# Mutating a minibinder against a DUF4142 protein

Target, a DUF4142 domain-containing protein from Burkholderiaceae: MRPVNLANGAVTALLLGVSHMAYAASMSEQPGTALAGDSDVMFLRKAADAGTMEIAASRLAQTKASSEPVKAFAAMMIRDHGAANEKMKPIAQRLGIQLPSSPPDVKKQELAQLEQLSGPAFDNAYAQQIGIDAHQDAVALFRKAVDDAKDADVKAFARQTLPTLSHHLDMAKQMAAQVKK

Starting binder, 75 residues: MTNRERLERLLRELESGEKSPEEVGDEAIEVLFAEYDAQGGSSPEITNYILRIHLILPKGADPEKVADVIREVLA

Co-folded model of the target and the binder:
């Protein structure tokens, strides 16, 4: 079996300097706090709601999923959405915003419906609802924030996180194809 | 530095103990996503390597399992 073909060339995406600079600068130097608006607050609350739901559903999948692709995807969801939530905390604290720490009531009903499923039925519902549908919504939310956020830290957070969400959506589609009968 | 050279460096840093398995795994995921994007996305092989690292890294990450994934990518 041949290994993954690794590109031979200069690492152009070594905009690591850019993402490192942007990350450090946005967290430590240039607050946009005076310009935060209702849309920035709404974005952070929606992003936290989505991340909390992804983590909760994925913890459920670690015990209920019947396939390895779903278990692996769930592990990635817990790690990556946990990291995103940690990045939001200092921004929310500076803006005086309380972020949700548990899913809202409507999402609790969705979780309860997932919990009633088992085996392949769980895997398929998880892949569609948590994998694809939720990430389609998250990508749209974060794209809008990249364009529209007023607070510089909020805009930088959205810009830094959007590629991860896009990767999640692509990988969710691959997972969904694998669990489909 | 190429993505292959980045992975080779990470493997040496893991084997020497200079970096923890968690640090190496995090950086390897970053390199693998860069390669995923360079190939235009939708690579099942790279996806599988990324997901395997995510299964390894939770509490008690085994350095030999992290090294094995990187060696397979490089092989």

## The site

The binder's helices 2 and 3 lie across a helical surface of the target. Binder Phe33, Thr47, Ile50 and Leu51 gather around target Met171. To one side, binder Tyr36 and Asp37 meet target His167; to the other, binder Asp26 forms a salt bridge with target Arg79.

All structures and binding outcomes here come from computation, not measurement. Each variant mutates the current lead, the best binder so far, and is compared with it.

## Helices 2 and 3

Problem: Could tyrosine 36 to tryptophan, serine 42 to threonine and threonine 47 to phenylalanine cost the binder some grip?

Solution: No, the predicted grip tightens greatly, and this becomes the current lead. Binder Tyr36 and Thr47 lose their hydrogen bonds to target Gln174 as the pose shifts. Trp36 instead lies against target Asp170 and Gln174, while Phe47 extends its position's reach from Met171 and Gln174 to Pro69, Met175 and Gln178. Loop position 42 stays peripheral. Broader nonpolar contact probably outweighs the lost bonds, though no mutation is isolated.

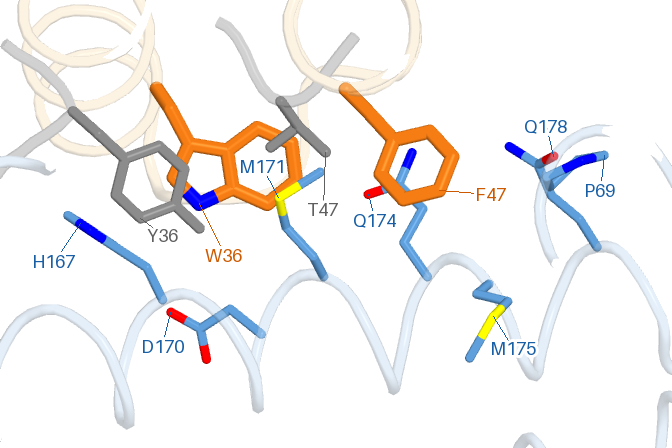
Threonine 47 to phenylalanine and tyrosine 36 to tryptophan near target Asp170, Met171 and Gln174, with old side chains gray, new ones orange and target residues blue. These views use one predicted model apiece and draw its polar contacts as dashes; some don't hold up in repeat predictions, and the text doesn't count them.

Problem: With glutamate 30 to glutamine, aspartate 37 to arginine and histidine 54 to valine, does the binder become less sticky?

Solution: Yes, it is predicted to be far less sticky, with no reliable placement. Binder Glu30 had no lasting contact, but Asp37 hydrogen-bonded to target His167 and His54 touched Met76, so those changes are the likelier causes.

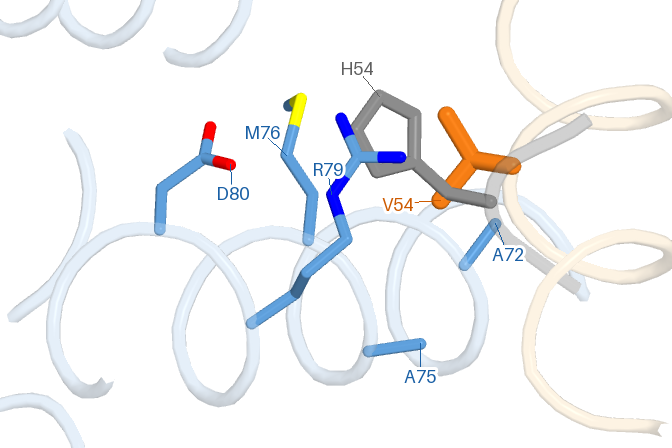
Histidine 54 to valine near target Met76 and Arg79.

Problem: Weaker or stronger: the binder with proline 58 to phenylalanine?

Solution: Stronger, by prediction, and it becomes the current lead. Binder Pro58 made no steady contact, whereas Phe58 reaches target Gln62, Ala75 and Ile78. The ring plausibly buries nonpolar surface that proline left uncovered.

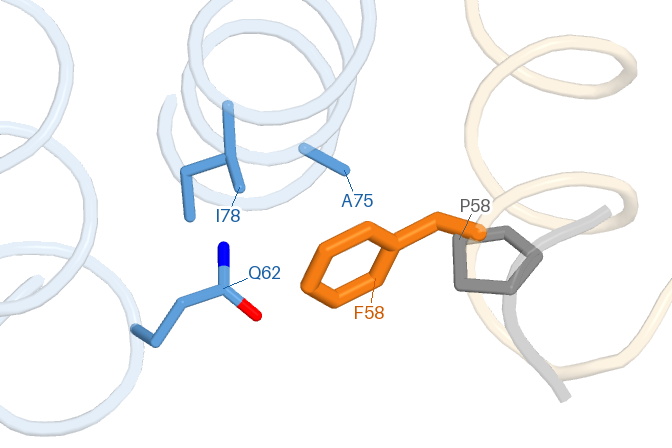
Proline 58 to phenylalanine beside target Gln62, Ala75 and Ile78.

Problem: Is it true that aspartate 37 to glutamate would leave binding unaffected?

Solution: No, predicted binding drops sharply. Binder Glu37 loses the hydrogen bond to target His167 while remaining near the like charge of Asp170. The pose shifts, and binder Leu51 leaves target Phe73. The longer side chain seems to keep the repulsion without the compensating bond.

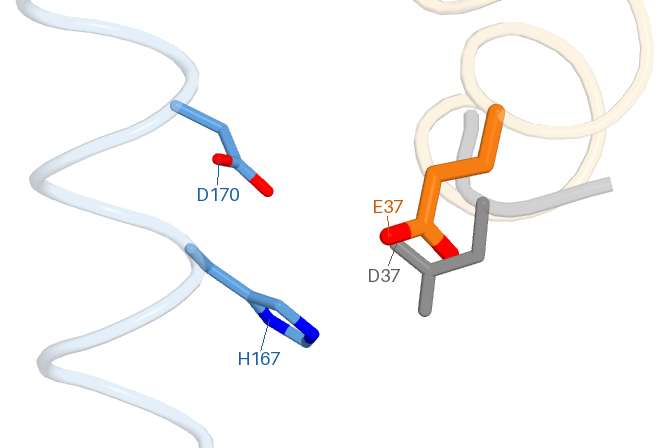
Aspartate 37 to glutamate beside target His167 and Asp170.

Problem: Could tryptophan 36 to asparagine, phenylalanine 47 to proline and histidine 54 to aspartate loosen the binder's hold?

Solution: Yes, the modelled hold loosens greatly, and the docking becomes uncertain. The rings that covered target Met171, Gln174 and Met76 are gone, and proline may also distort the binder's helix 3.

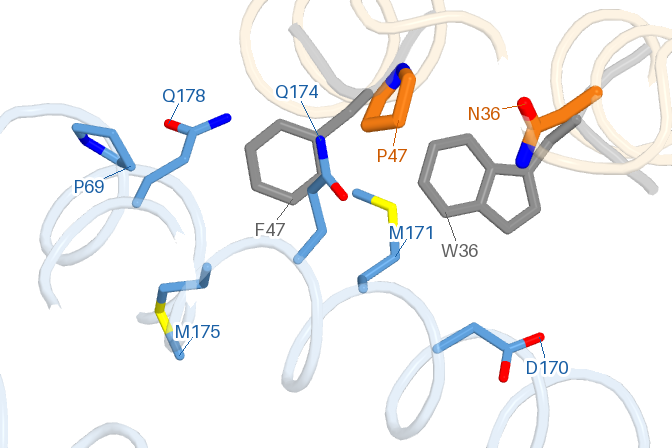
Phenylalanine 47 to proline and tryptophan 36 to asparagine, overlaid on the earlier pose near target Met171 and Gln174.

## Around the target's Met171 helix

Problem: Does asparagine 48 to methionine make the binder less sticky?

Solution: No, it is predicted to be about equally sticky, and the current lead stands. Binder Asn48 only grazed target Gln178, and Met48 finds no steady partner, so little is gained or lost.

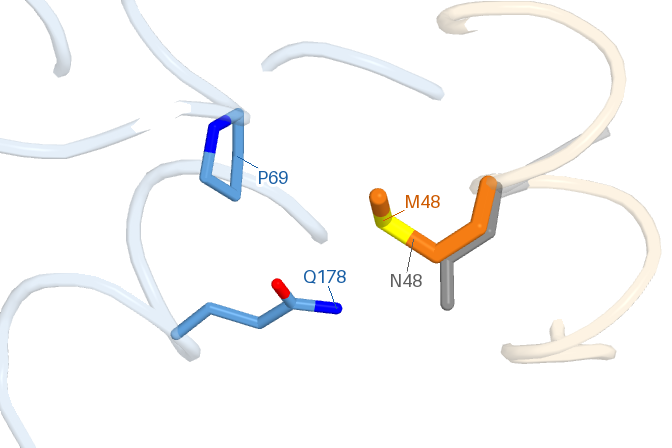
Asparagine 48 to methionine near target Pro69 and Gln178.

Problem: Weaker or stronger: phenylalanine 47 to serine with phenylalanine 58 to methionine?

Solution: Weaker, in the model. Binder Ser47 hydrogen-bonds to target Gln174 but gives up Met171, Met175 and Gln178. Binder Met58 keeps target Ala75 and Ile78 but loses Gln62. The new bond apparently cannot repay the lost surface.

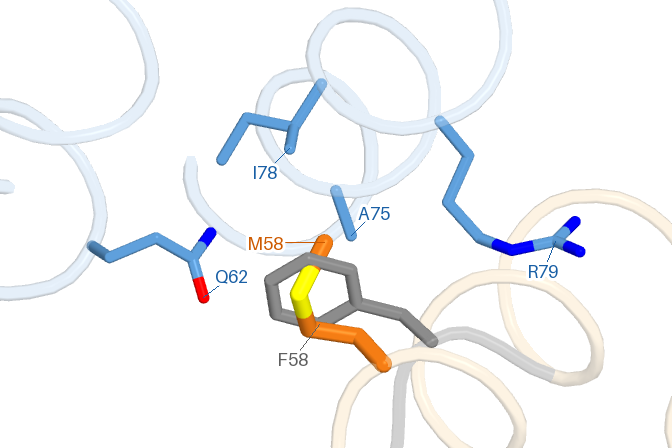
Phenylalanine 58 to methionine near target Gln62, Ala75 and Ile78.

Problem: Would aspartate 26 to glutamate, phenylalanine 33 to isoleucine and aspartate 37 to asparagine leave binding unaffected?

Solution: No, computed binding falls steeply. Binder Glu26 preserves the salt bridge to target Arg79, but Ile33 keeps only His167, losing Met171. Binder Asn37 sheds the charge clash with target Asp170 along with the His167 hydrogen bond. Either lost contact could be responsible.

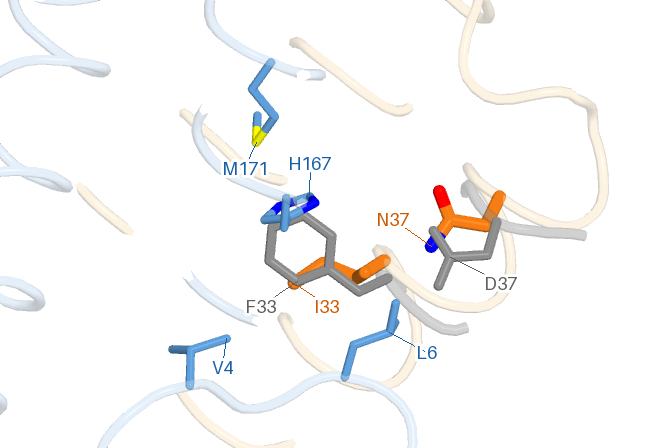
Phenylalanine 33 to isoleucine and aspartate 37 to asparagine near target His167 and Met171.

Problem: Could phenylalanine 47 to isoleucine and histidine 54 to glutamine cost the binder some grip?

Solution: Yes, the predicted grip loosens greatly, leaving no trustworthy pose. Isoleucine is nonpolar but may not span target Met171, Met175 and Gln178 as binder Phe47 did. The change facing target Met76 could also contribute.

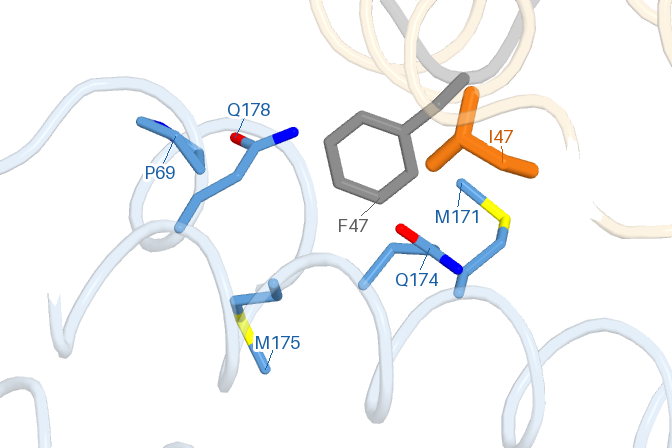
Phenylalanine 47 to isoleucine near target Met171, Met175 and Gln178.

Problem: With threonine 42 to serine, phenylalanine 47 to glutamine and phenylalanine 58 to alanine, is the binder less sticky?

Solution: Yes, far less sticky in the model. Binder Gln47 hydrogen-bonds to the backbone of target Met171 but misses Met175 and Gln178, and Ala58 merely brushes Ala75. Binder Leu51 also loses target Pro69 and Phe73, while position 42 stays marginal. Reduced nonpolar packing is the likely cost.

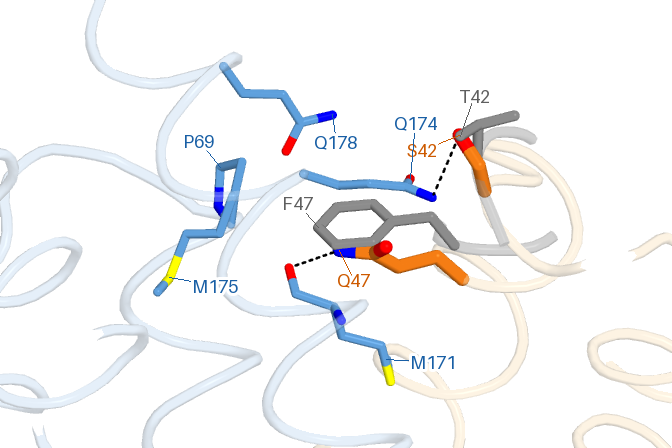
Phenylalanine 47 to glutamine and threonine 42 to serine near target Met171 and Gln174.

## The Arg79 edge and the binder's loop

Problem: Weaker or stronger: the binder with leucine 57 to isoleucine?

Solution: Neither, as predicted binding hardly moves, so Leu57 stays. Both isomers rest against target Arg79, presumably offering similar nonpolar surface.

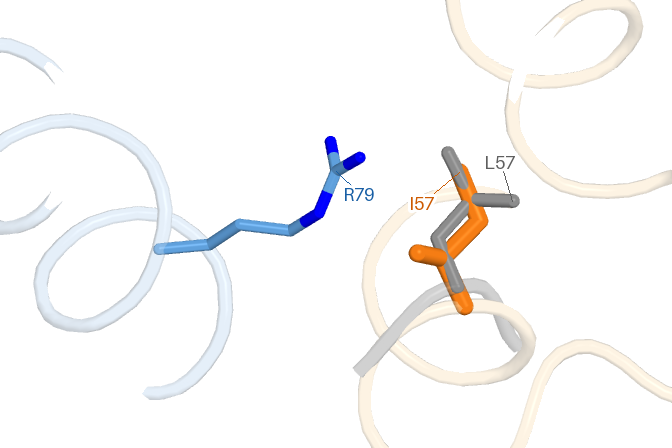
Leucine 57 to isoleucine beside target Arg79.

Problem: Is it true that asparagine 48 to alanine, isoleucine 50 to lysine and leucine 57 to tyrosine would leave binding unaffected?

Solution: No, predicted binding plunges, and the binder cannot be placed reliably. Binder Ile50 sat against target Met171, where a charge would probably be costly to bury. Tyrosine might also crowd target Arg79, whereas binder position 48 is peripheral.

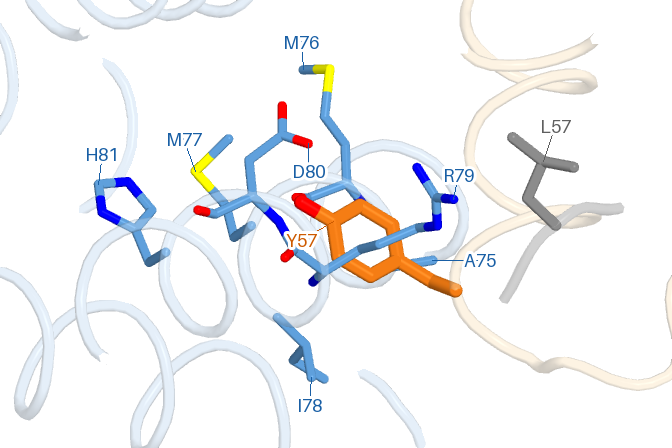
Leucine 57 to tyrosine, overlaid on the earlier pose near target Met76, Arg79 and Asp80.

Problem: Could serine 43 to aspartate loosen the binder's hold?

Solution: No, the modelled hold stays about as before, and the mutation is not kept. Either loop residue only skims target Gln174, probably leaving the charge in solvent.

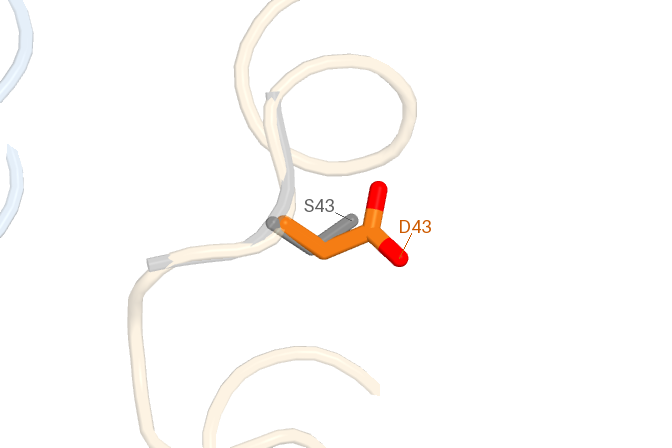
Serine 43 to aspartate, with no target residue close enough to draw.

Problem: Do alanine 34 to serine, histidine 54 to serine and phenylalanine 58 to glutamine make the binder less sticky?

Solution: No, predicted stickiness is about equal, and the current lead stands. Binder position 34 remains out of contact, and Ser54 still meets target Met76. Binder Gln58 loses target Ile78 but keeps Ala75 and hydrogen-bonds to Gln62. That bond may offset lost packing, so a ring at 58 is not indispensable in this combination.

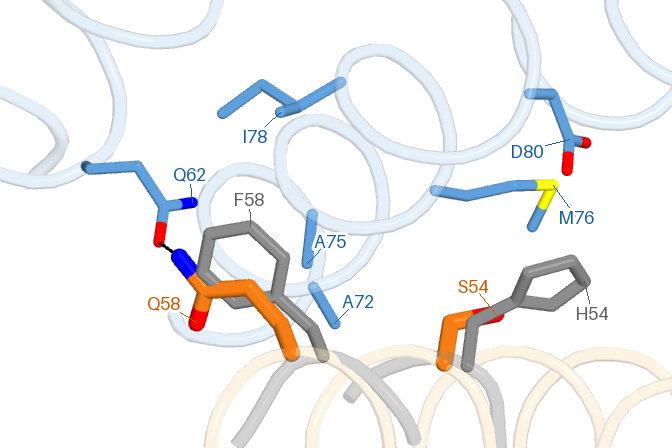
Phenylalanine 58 to glutamine and histidine 54 to serine near target Gln62, Ala75 and Met76.

## The target's Ala75 helix and the Met171 patch

Problem: Weaker or stronger: histidine 54 to serine with leucine 55 to tryptophan?

Solution: Stronger, by prediction, and both mutations enter the current lead. Binder Leu55 touched only target Ala72, whereas Trp55 spreads across Lys71, Ala72 and Ala75. Ser54 keeps target Met76. The pose shifts, parting binder Phe47 from target Gln178 and binder Leu51 from target Met76. The broad ring plausibly suits the small alanines, though tryptophan is never tested without the serine.

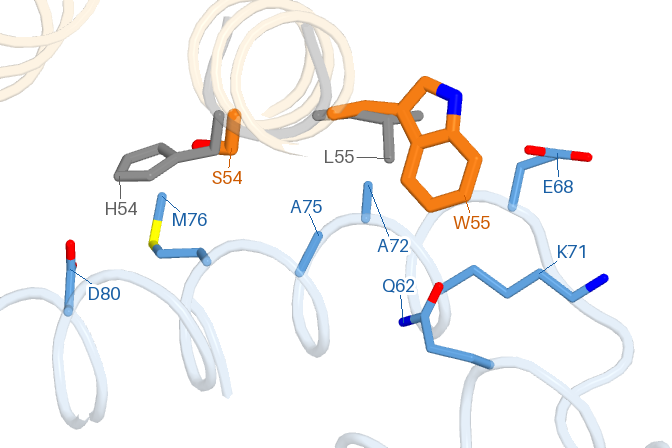
Leucine 55 to tryptophan and histidine 54 to serine near target Lys71, Ala72, Ala75 and Met76.

Problem: Would phenylalanine 33 to tyrosine, proline 44 to asparagine and phenylalanine 58 to leucine leave binding unaffected?

Solution: No, computed binding drops sharply. Binder Tyr33 keeps target His167 and Met171, but Leu58 loses Gln62. In the shifted pose, binder Leu51 leaves target Pro69 and binder Trp55 leaves target Ala75. New hydrogen bonds, from binder Asn44 to target Gln174 and binder Lys59 to target Gln62, apparently do not compensate.

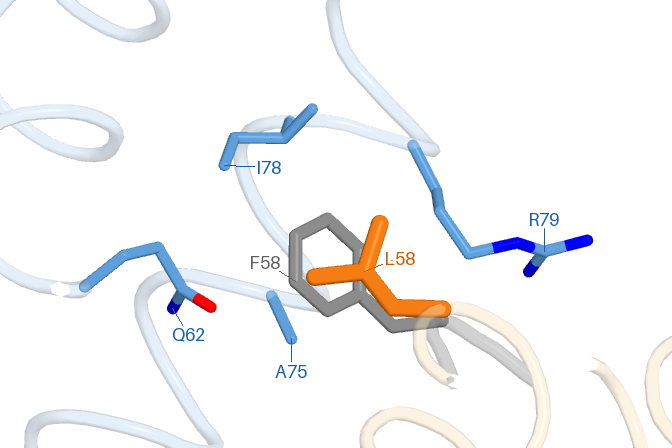
Phenylalanine 58 to leucine near target Gln62, Ala75, Ile78 and Arg79.

Problem: Could leucine 57 to glutamate cost the binder some grip?

Solution: Yes, the predicted grip loosens greatly. Binder Glu57 forms a salt bridge with target Arg79, but the pose shifts, and binder Phe58 loses Arg79 while Phe47 regains target Gln178. Since isoleucine was tolerated, nonpolar contact with the arginine may matter more here than charge pairing.

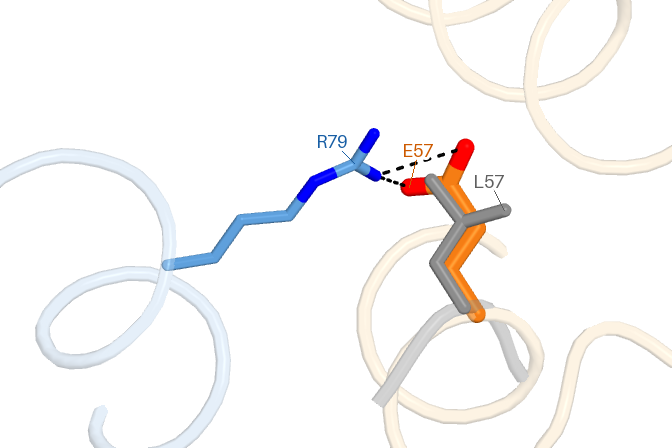
Leucine 57 to glutamate beside target Arg79.

Problem: With tryptophan 36 to histidine, phenylalanine 47 to tyrosine and serine 54 to isoleucine, does the binder become less sticky?

Solution: Yes, it is predicted to be much less sticky. Binder His36 gives up target Asp170 and Met171, and Tyr47 trades Gln174 and Met175 for His167 and Asp170. Binder Ile54 adds target Ala75, but the pose moves and binder Leu51 loses target Pro69 and Phe73. Disturbed central packing is the likely explanation.

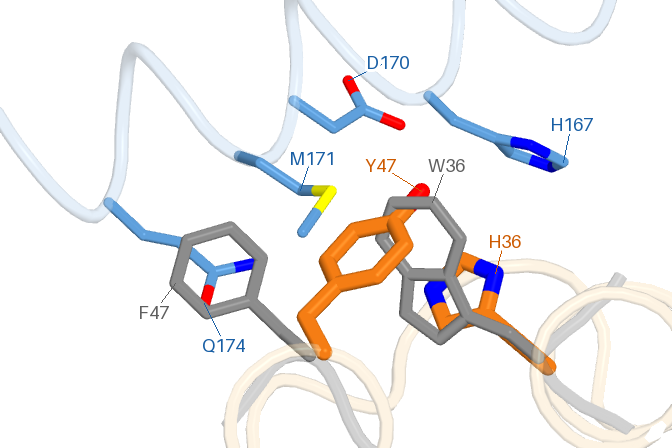
Phenylalanine 47 to tyrosine and tryptophan 36 to histidine near target His167, Asp170 and Met171, with the old binder overlaid on the new pose.

## The whole interface

The best design carries Trp36, Thr42, Phe47, Ser54, Trp55 and Phe58. Its interface is modelled with confidence, and it is predicted to bind far better than the start.

Final binder: MTNRERLERLLRELESGEKSPEEVGDEAIEVLFAEWDAQGGTSPEIFNYILRISWILFKGADPEKVADVIREVLA

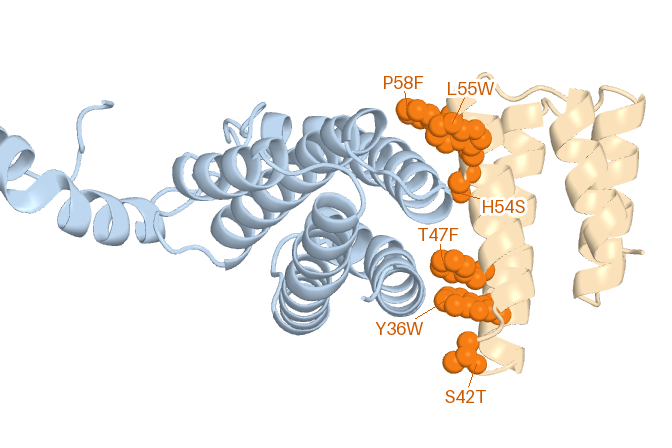
The final complex, with the target pale blue, the binder pale orange and side chains that differ from the start as orange spheres.

The predictions favor broad nonpolar coverage of two neighboring patches. Around target Met171, they favor aromatic binder residues at 33, 36 and 47, supported by Ile50 and by Leu51, which also reaches target Pro69, Ala72 and Phe73. Along target Ala72, Ala75 and Ile78, they favor Trp55 and Phe58, with small Ser54 facing target Met76.

At the edges, the predictions favor binder Asp37 for its hydrogen bond to target His167, and leucine or isoleucine at 57 against target Arg79. Binder Asp26 supplies the salt bridge to that arginine, while positions 43 and 48 tolerate the single changes tried.

The clearest mutations to avoid are glutamate at binder 37 or 57. Replacing Phe47 or charging position 50 also looks unfavorable, although these are tested only in combinations. On this surface, a new hydrogen bond or salt bridge seldom appears to repay lost packing.